The target was a DUF2007 domain-containing protein from Pseudomonadota.

Target sequence: MKKLYSSDDHVELQLLKSKLAEEGIICFLKNEAPPAAGEIPPVMAQPELWVIEDQDYAKAMTILQSEMKRLREPRTAWRCPQCGERLEGQFDVCWKCGHSRT

Starting nanobody (numbered sequentially, not by an antibody scheme): QVQLQESGGGLVQPGGSLRLSCAASGSFDRILFDGWYRQAPGKQREQVATITIDGTLDYADSVKGRFTISRDNAKNTVYLQMNSLKPEDTAVYYCNAMFQITMFGDEESWGQGTQVTVSS

All structures and effects on binding below are a prediction model's presumably reasonable guesses, and none was measured.

## Mutant 1: T56→H and D106→K

Swapping T56→H in CDR2 and D106→K in CDR3 was predicted to destabilize the complex severely. The binder's T56 had hydrogen-bonded to target E53, while D106 had formed a salt bridge with target K17, rested against F28 and hydrogen-bonded to the L29 backbone. The mutant could not be placed reliably. A lysine facing K17 would probably turn attraction into repulsion, though this pair alone could not assign blame.

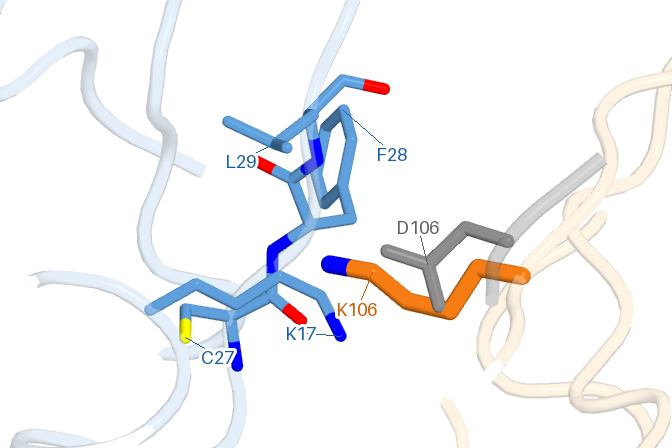
D106→K overlaid on the earlier pose, with the old side chain gray, the new one orange, and target K17, C27, F28 and L29 blue. The close-ups each come from a single predicted structure, whose polar contacts are dashed; the description keeps to bonds found in a majority of the models.

## Mutant 2: L32→K

With L32→K in CDR1, the nanobody was expected to be a much weaker binder than the start. L32 had lightly brushed target I26, C27, F28 and I52, and no dependable binding arrangement emerged for the lysine. That patch is hydrophobic, so it likely offered little to compensate a charged group for losing its water.

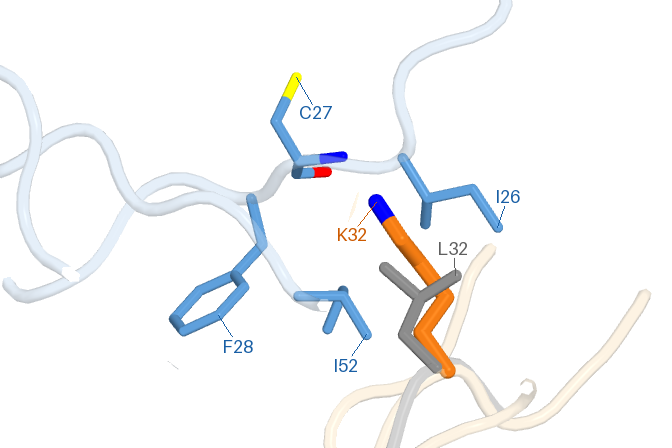
L32→K overlaid on the earlier pose, beside target I26, C27, F28 and I52.

## Mutant 3: D54→K

The CDR2 swap D54→K was predicted to stabilize the complex, and this mutant became the running best. The aspartate had sat against target E53, putting negative charges close together. Lysine kept the contact with E53 and also reached target I26. No salt bridge appeared, so relief of repulsion was the likeliest explanation.

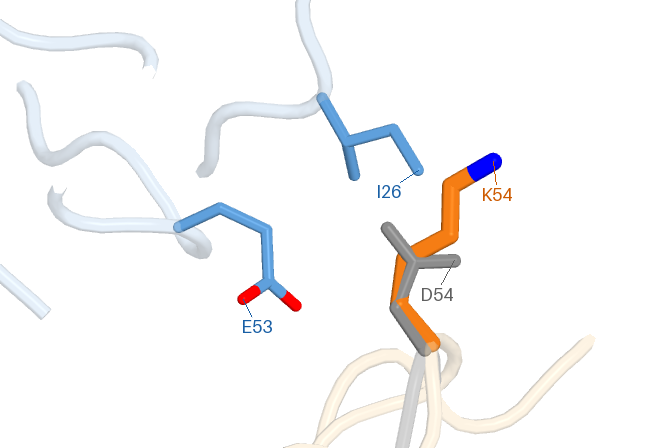
D54→K with target I26 and E53.

## Mutant 4: L32→V

Adding L32→V gave what was expected to be a stronger binder, and the swap was carried forward with K54. Where leucine had only grazed the surface, valine settled against target I26, F28 and I52. The binder's M98 gained contact with target M1 and K30, and its Q100 hydrogen-bonded to the target's C27 backbone, although F33 left target F28 and K54 left target I26. The shorter hydrophobic side chain may have let the neighboring loops seat better.

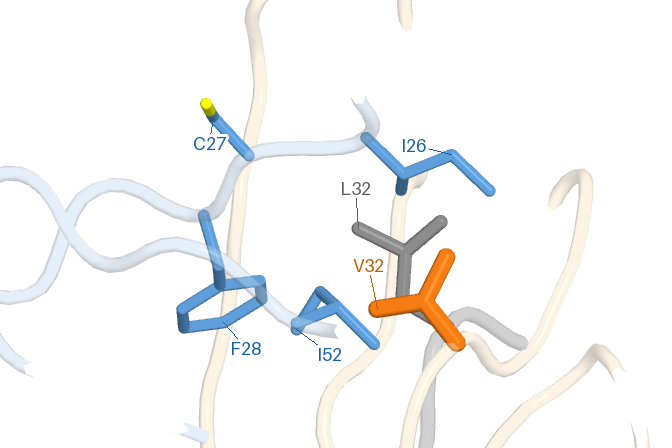
L32→V with target I26, C27, F28 and I52.

## Mutant 5: D106→G

D106→G was predicted to destabilize the complex relative to the running best. Glycine gave up the salt bridge to target K17 and the hydrogen bond to the L29 backbone, and hardly reached F28. Binder Q100 also lost its bond to target C27. A new hydrogen bond from the binder's F104 backbone to K17 apparently could not replace a side chain that had supplied charge pairing and packing together.

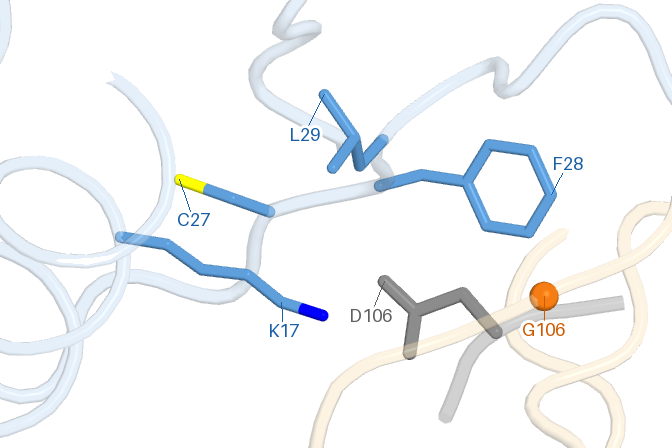
D106→G with target K17, C27, F28 and L29.

## Mutant 6: G105→Y and E107→L

Together, the CDR3 swaps G105→Y and E107→L were predicted to stabilize the complex, and both joined the running best. G105 had made no consistent contact, whereas tyrosine lay along the target loop of E32, A33, P34 and P35. Position 107 only skimmed target F28, before and after. Aromatic rings often sit well on prolines, which made the tyrosine a tempting explanation, but removing the charge at 107 could also have mattered.

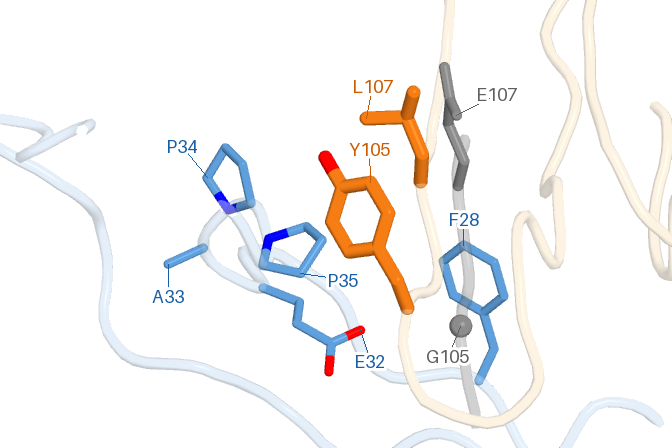
G105→Y and E107→L with target F28 and the loop from E32 to P35.

## Mutant 7: E108→Y

The E108→Y mutant was expected to be a weaker binder. Tyrosine kept the glutamate's contact with target F28 and added K30, while binder K54 regained target I26 and binder F33 lost target I52. Extra contact at 108 therefore brought no benefit. Perhaps a negative charge was useful near K30, even without a salt bridge.

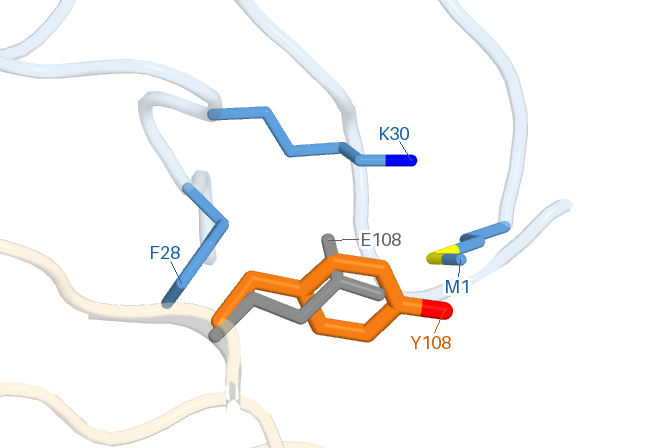
E108→Y with target M1, F28 and K30.

## Mutant 8: V32→L and F104→Y

Combining the reversion V32→L with F104→Y was predicted to destabilize the complex. Leucine leaned on target F28 instead of I26 and I52, and the contacts that binder M98 and Q100 had gained with valine disappeared. Y104 lay against target Q14 but lacked the backbone hydrogen bond F104 had made there. This looked like mutant 4 undone, although the tyrosine may have contributed.

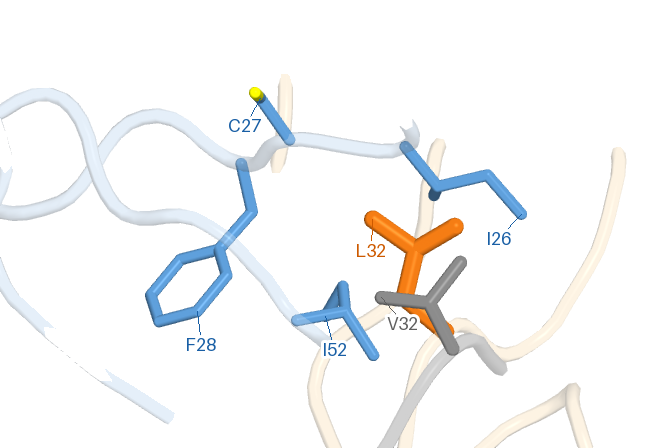
V32→L with target I26, C27, F28 and I52.

## Mutant 9: T56→H

On its own, T56→H left predicted stability about the same and was not kept. Histidine lost the threonine's hydrogen bond to target E53, but the binder's K54 backbone formed one instead, possibly compensating. This pointed to D106→K as the main problem in mutant 1.

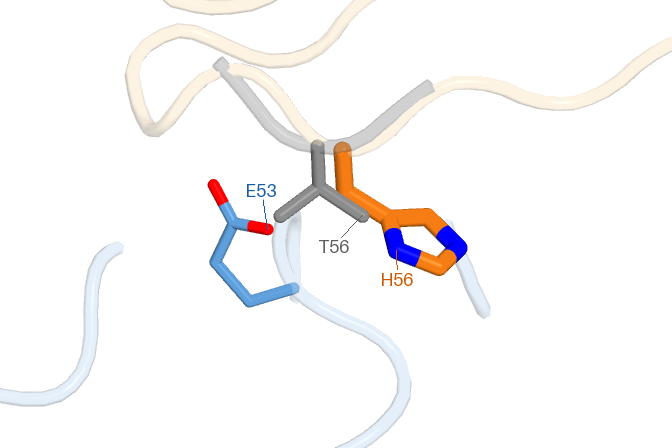
T56→H with target E53.

## Mutant 10: M98→I and F104→Y

Pairing M98→I with F104→Y yielded what was expected to be a weaker binder. Isoleucine still met target M1 and F28 but no longer K30, while Y104 retained the backbone bond to target Q14. Binder Q100 lost its bond to target C27, and Y105 slipped off target E32 and P34. Replacing flexible methionine with a branched residue may have shifted CDR3, but neither swap was tested alone.

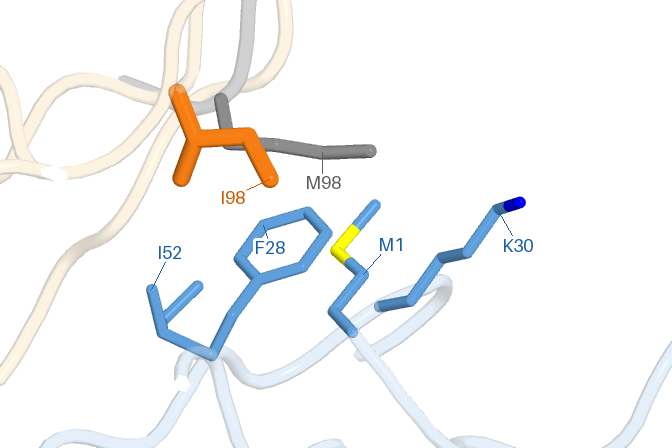
M98→I with target M1, F28, K30 and I52.

## Mutant 11: T56→W and F99→N

T56→W with F99→N was predicted to destabilize the complex greatly. T56 had hydrogen-bonded to target E53, and F99 had only grazed target F28. With no trustworthy pose for the mutant, the contacts could not explain the loss. Tryptophan might have been too bulky, or F99 might have supported the shape of CDR3.

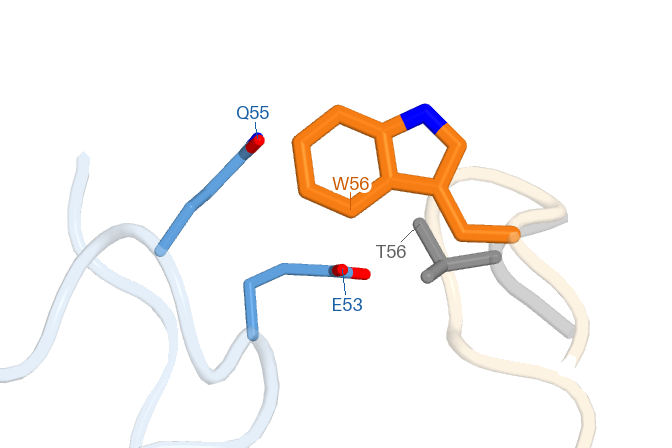
T56→W overlaid on the earlier pose, beside target E53 and Q55.

## Mutant 12: E108→P

After E108→P, the nanobody was expected to be a far weaker binder. Proline lost the contact with target F28 and found no lasting replacement. Binder M98 came away from target M1 and K30, and Y105 from target E32, despite some new packing by binder F33, K54 and F104. Proline restricts the backbone and lacks an amide hydrogen, so it probably distorted CDR3 as well as removing the charge.

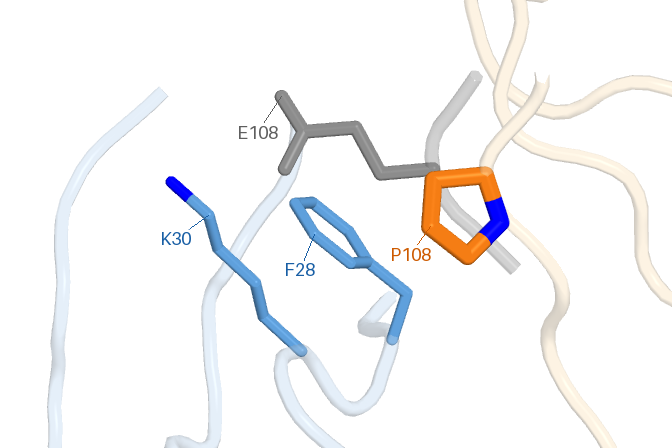
E108→P with target F28 and K30.

## Mutant 13: T56→S

T56→S was predicted to neither stabilize nor destabilize the complex appreciably, so threonine stayed. Serine preserved the hydroxyl and the hydrogen bond to target E53, although binder F33 lost touch with target I52. The threonine's methyl group seemed dispensable.

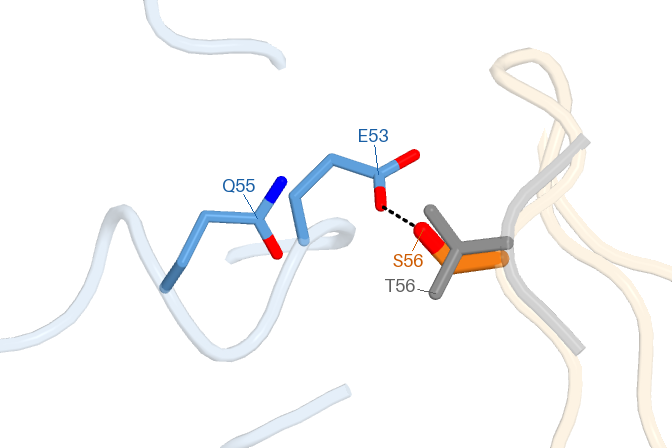
T56→S with target E53 and Q55.

## Mutant 14: T52→H

The CDR2 mutant T52→H was expected to be a weaker binder. Like threonine, histidine contacted target I52 and E53 and hydrogen-bonded to E53. The differences lay nearby: binder V32 lost target I26 and I52, and K54 lost target E53. Binder I53 and K54 now touched target I26, and F33 touched target F28. The larger ring plausibly kept its own partners while nudging V32 off its patch.

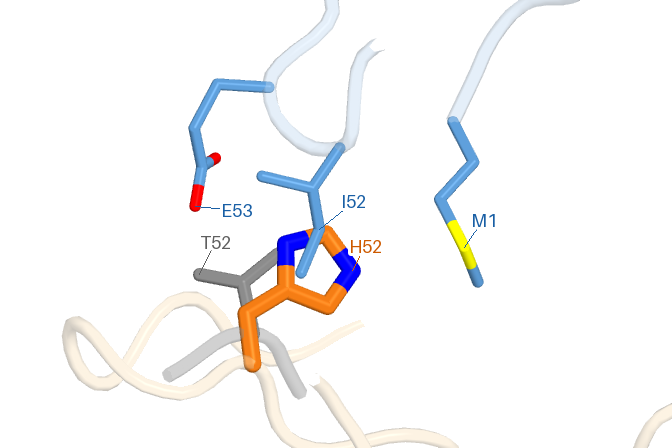
Binder T52→H with target M1, I52 and E53.

## Mutant 15: F33→Y and F99→D

Introducing F33→Y and F99→D was predicted to destabilize the complex sharply. Y33 kept target M1 and I52 and added F28, while D99 lost even the phenylalanine's faint contact with F28. Binder M98 parted from target M1, and E108 from target F28. Both mutants that made position 99 polar fared very badly, suggesting a structural role for F99, but each carried another swap.

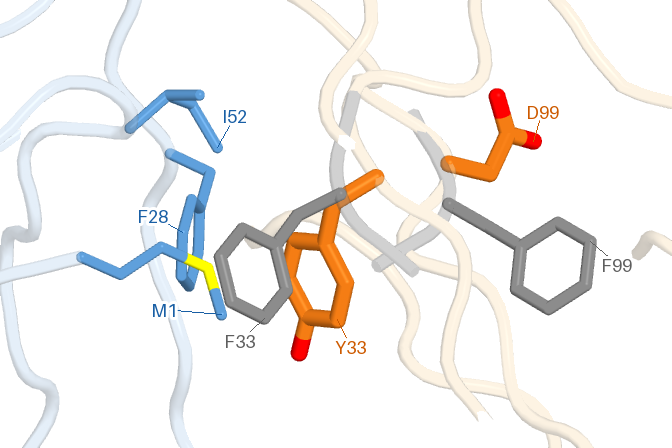
F33→Y and F99→D with target M1, F28 and I52.

## Mutant 16: Y105→I

With Y105→I, the nanobody was expected to be about as strong a binder as the running best, which stayed unchanged. Isoleucine merely brushed target E32, giving up the tyrosine's packing along E32 to P35. The contacts did not explain this tolerance, and it cast doubt on crediting that packing for the gain in mutant 6.

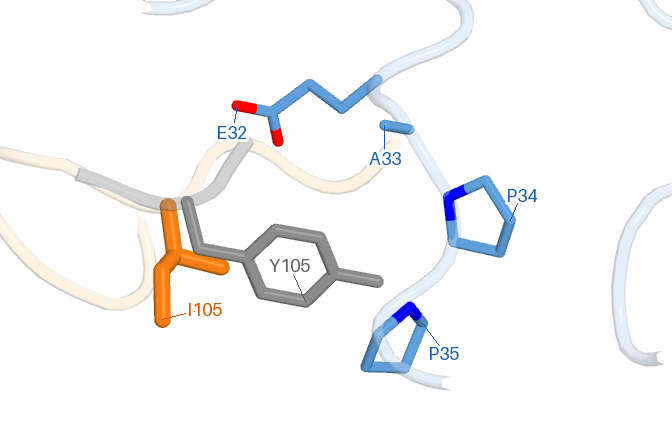
Y105→I with target E32, A33, P34 and P35.

## Mutant 17: F104→S

F104→S made little difference to predicted stability and was not adopted. Serine formed the same backbone hydrogen bond to target Q14 as phenylalanine. Since that bond used the binder's main chain, the ring was presumably contributing little.

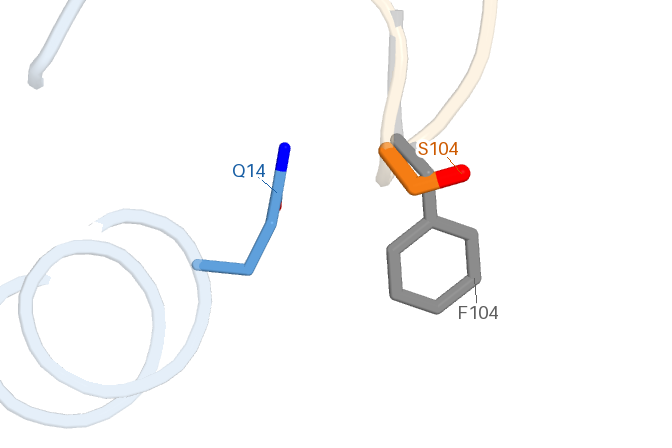
F104→S with target Q14.

## Mutant 18: L107→Y and E108→R

The double swap L107→Y and E108→R was predicted to destabilize the complex. Position 107 remained at the fringe of target F28. Arginine still lay against F28 but brought a positive charge close to target K30. Repulsion was a reasonable suspect, consistent with the other losses on replacing E108, though Y107 could not be cleared.

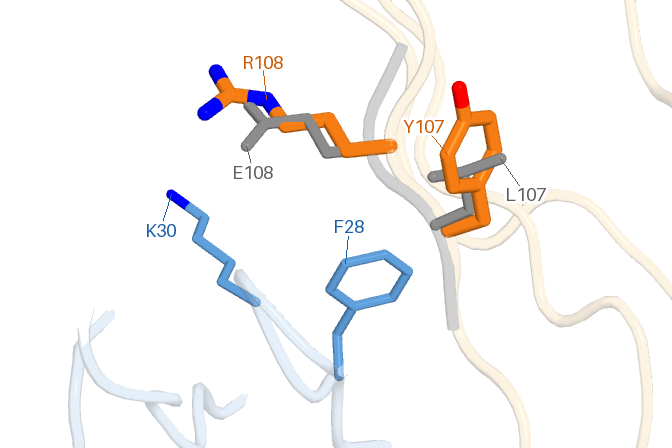
L107→Y and E108→R with target F28 and K30.

## Mutant 19: T56→V

The T56→V mutant was expected to be neither a stronger nor a weaker binder, and was set aside. Valine resembles threonine in shape but lacks the hydroxyl, and it scarcely touched target E53. As with histidine, the binder's K54 backbone bonded to E53 instead, so the hydrogen bond from position 56 appeared replaceable.

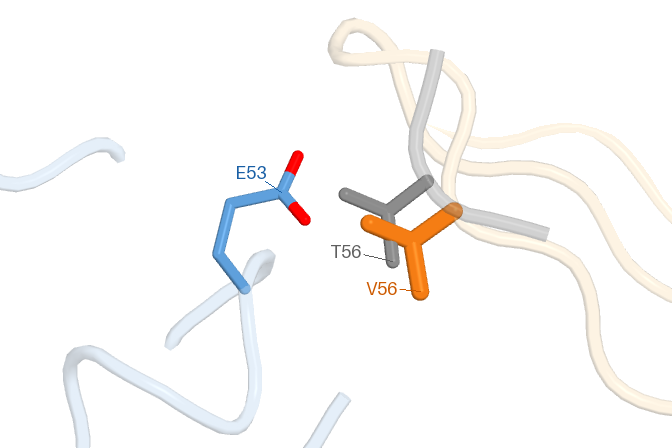
T56→V with target E53.

## The final design and what this target wants

The overall best was mutant 6, carrying L32→V, D54→K, G105→Y and E107→L. It was expected to be a much stronger binder than the start, with moderate confidence in the modelled interface.

Final sequence: QVQLQESGGGLVQPGGSLRLSCAASGSFDRIVFDGWYRQAPGKQREQVATITIKGTLDYADSVKGRFTISRDNAKNTVYLQMNSLKPEDTAVYYCNAMFQITMFYDLESWGQGTQVTVSS

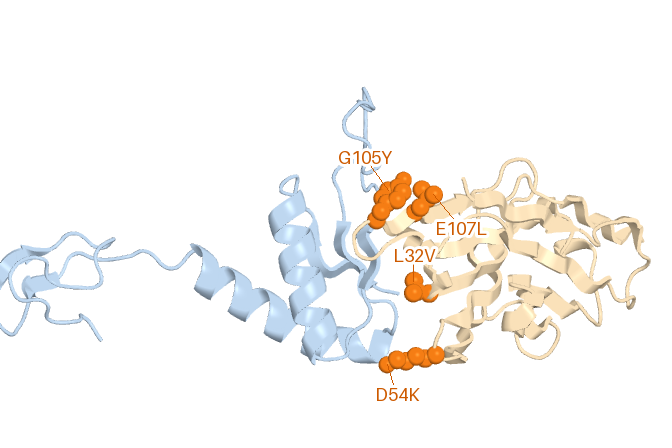
The final complex, with the target pale blue, the binder pale orange and the side chains changed from the start as orange spheres.

The predictions favored hydrophobic side chains against the target's M1, I26, F28 and I52, supplied by binder V32, F33 and M98. The evidence was clearest at 32, where compact valine beat leucine and lysine did far worse. F33 and M98 were changed only in pairs, so their exact requirements stayed uncertain.

Around that patch, the predictions favored complementary charges: aspartate at binder 106 to pair with target K17 and bond to the L29 backbone, lysine over aspartate at 54 beside target E53, and glutamate at 108, against target F28 and near K30. Small threonine suited binder position 52 better than histidine. The bond from binder Q100 to the target's C27 backbone vanished in several mutants predicted to bind more weakly, and may mark a well-seated CDR3.

Other binder positions allowed more freedom. Position 56 accepted histidine, serine or valine, 104 accepted serine, and 105 accepted isoleucine, so a visible contact did not always mean a required side chain.

The predictions argued against burying a charge at binder 32, stripping the acids from 106 or 108, placing positive charges near target K17 or K30, and especially putting proline at 108. More tentatively, they also disfavored extra bulk at binder 52 and polar replacements for F99.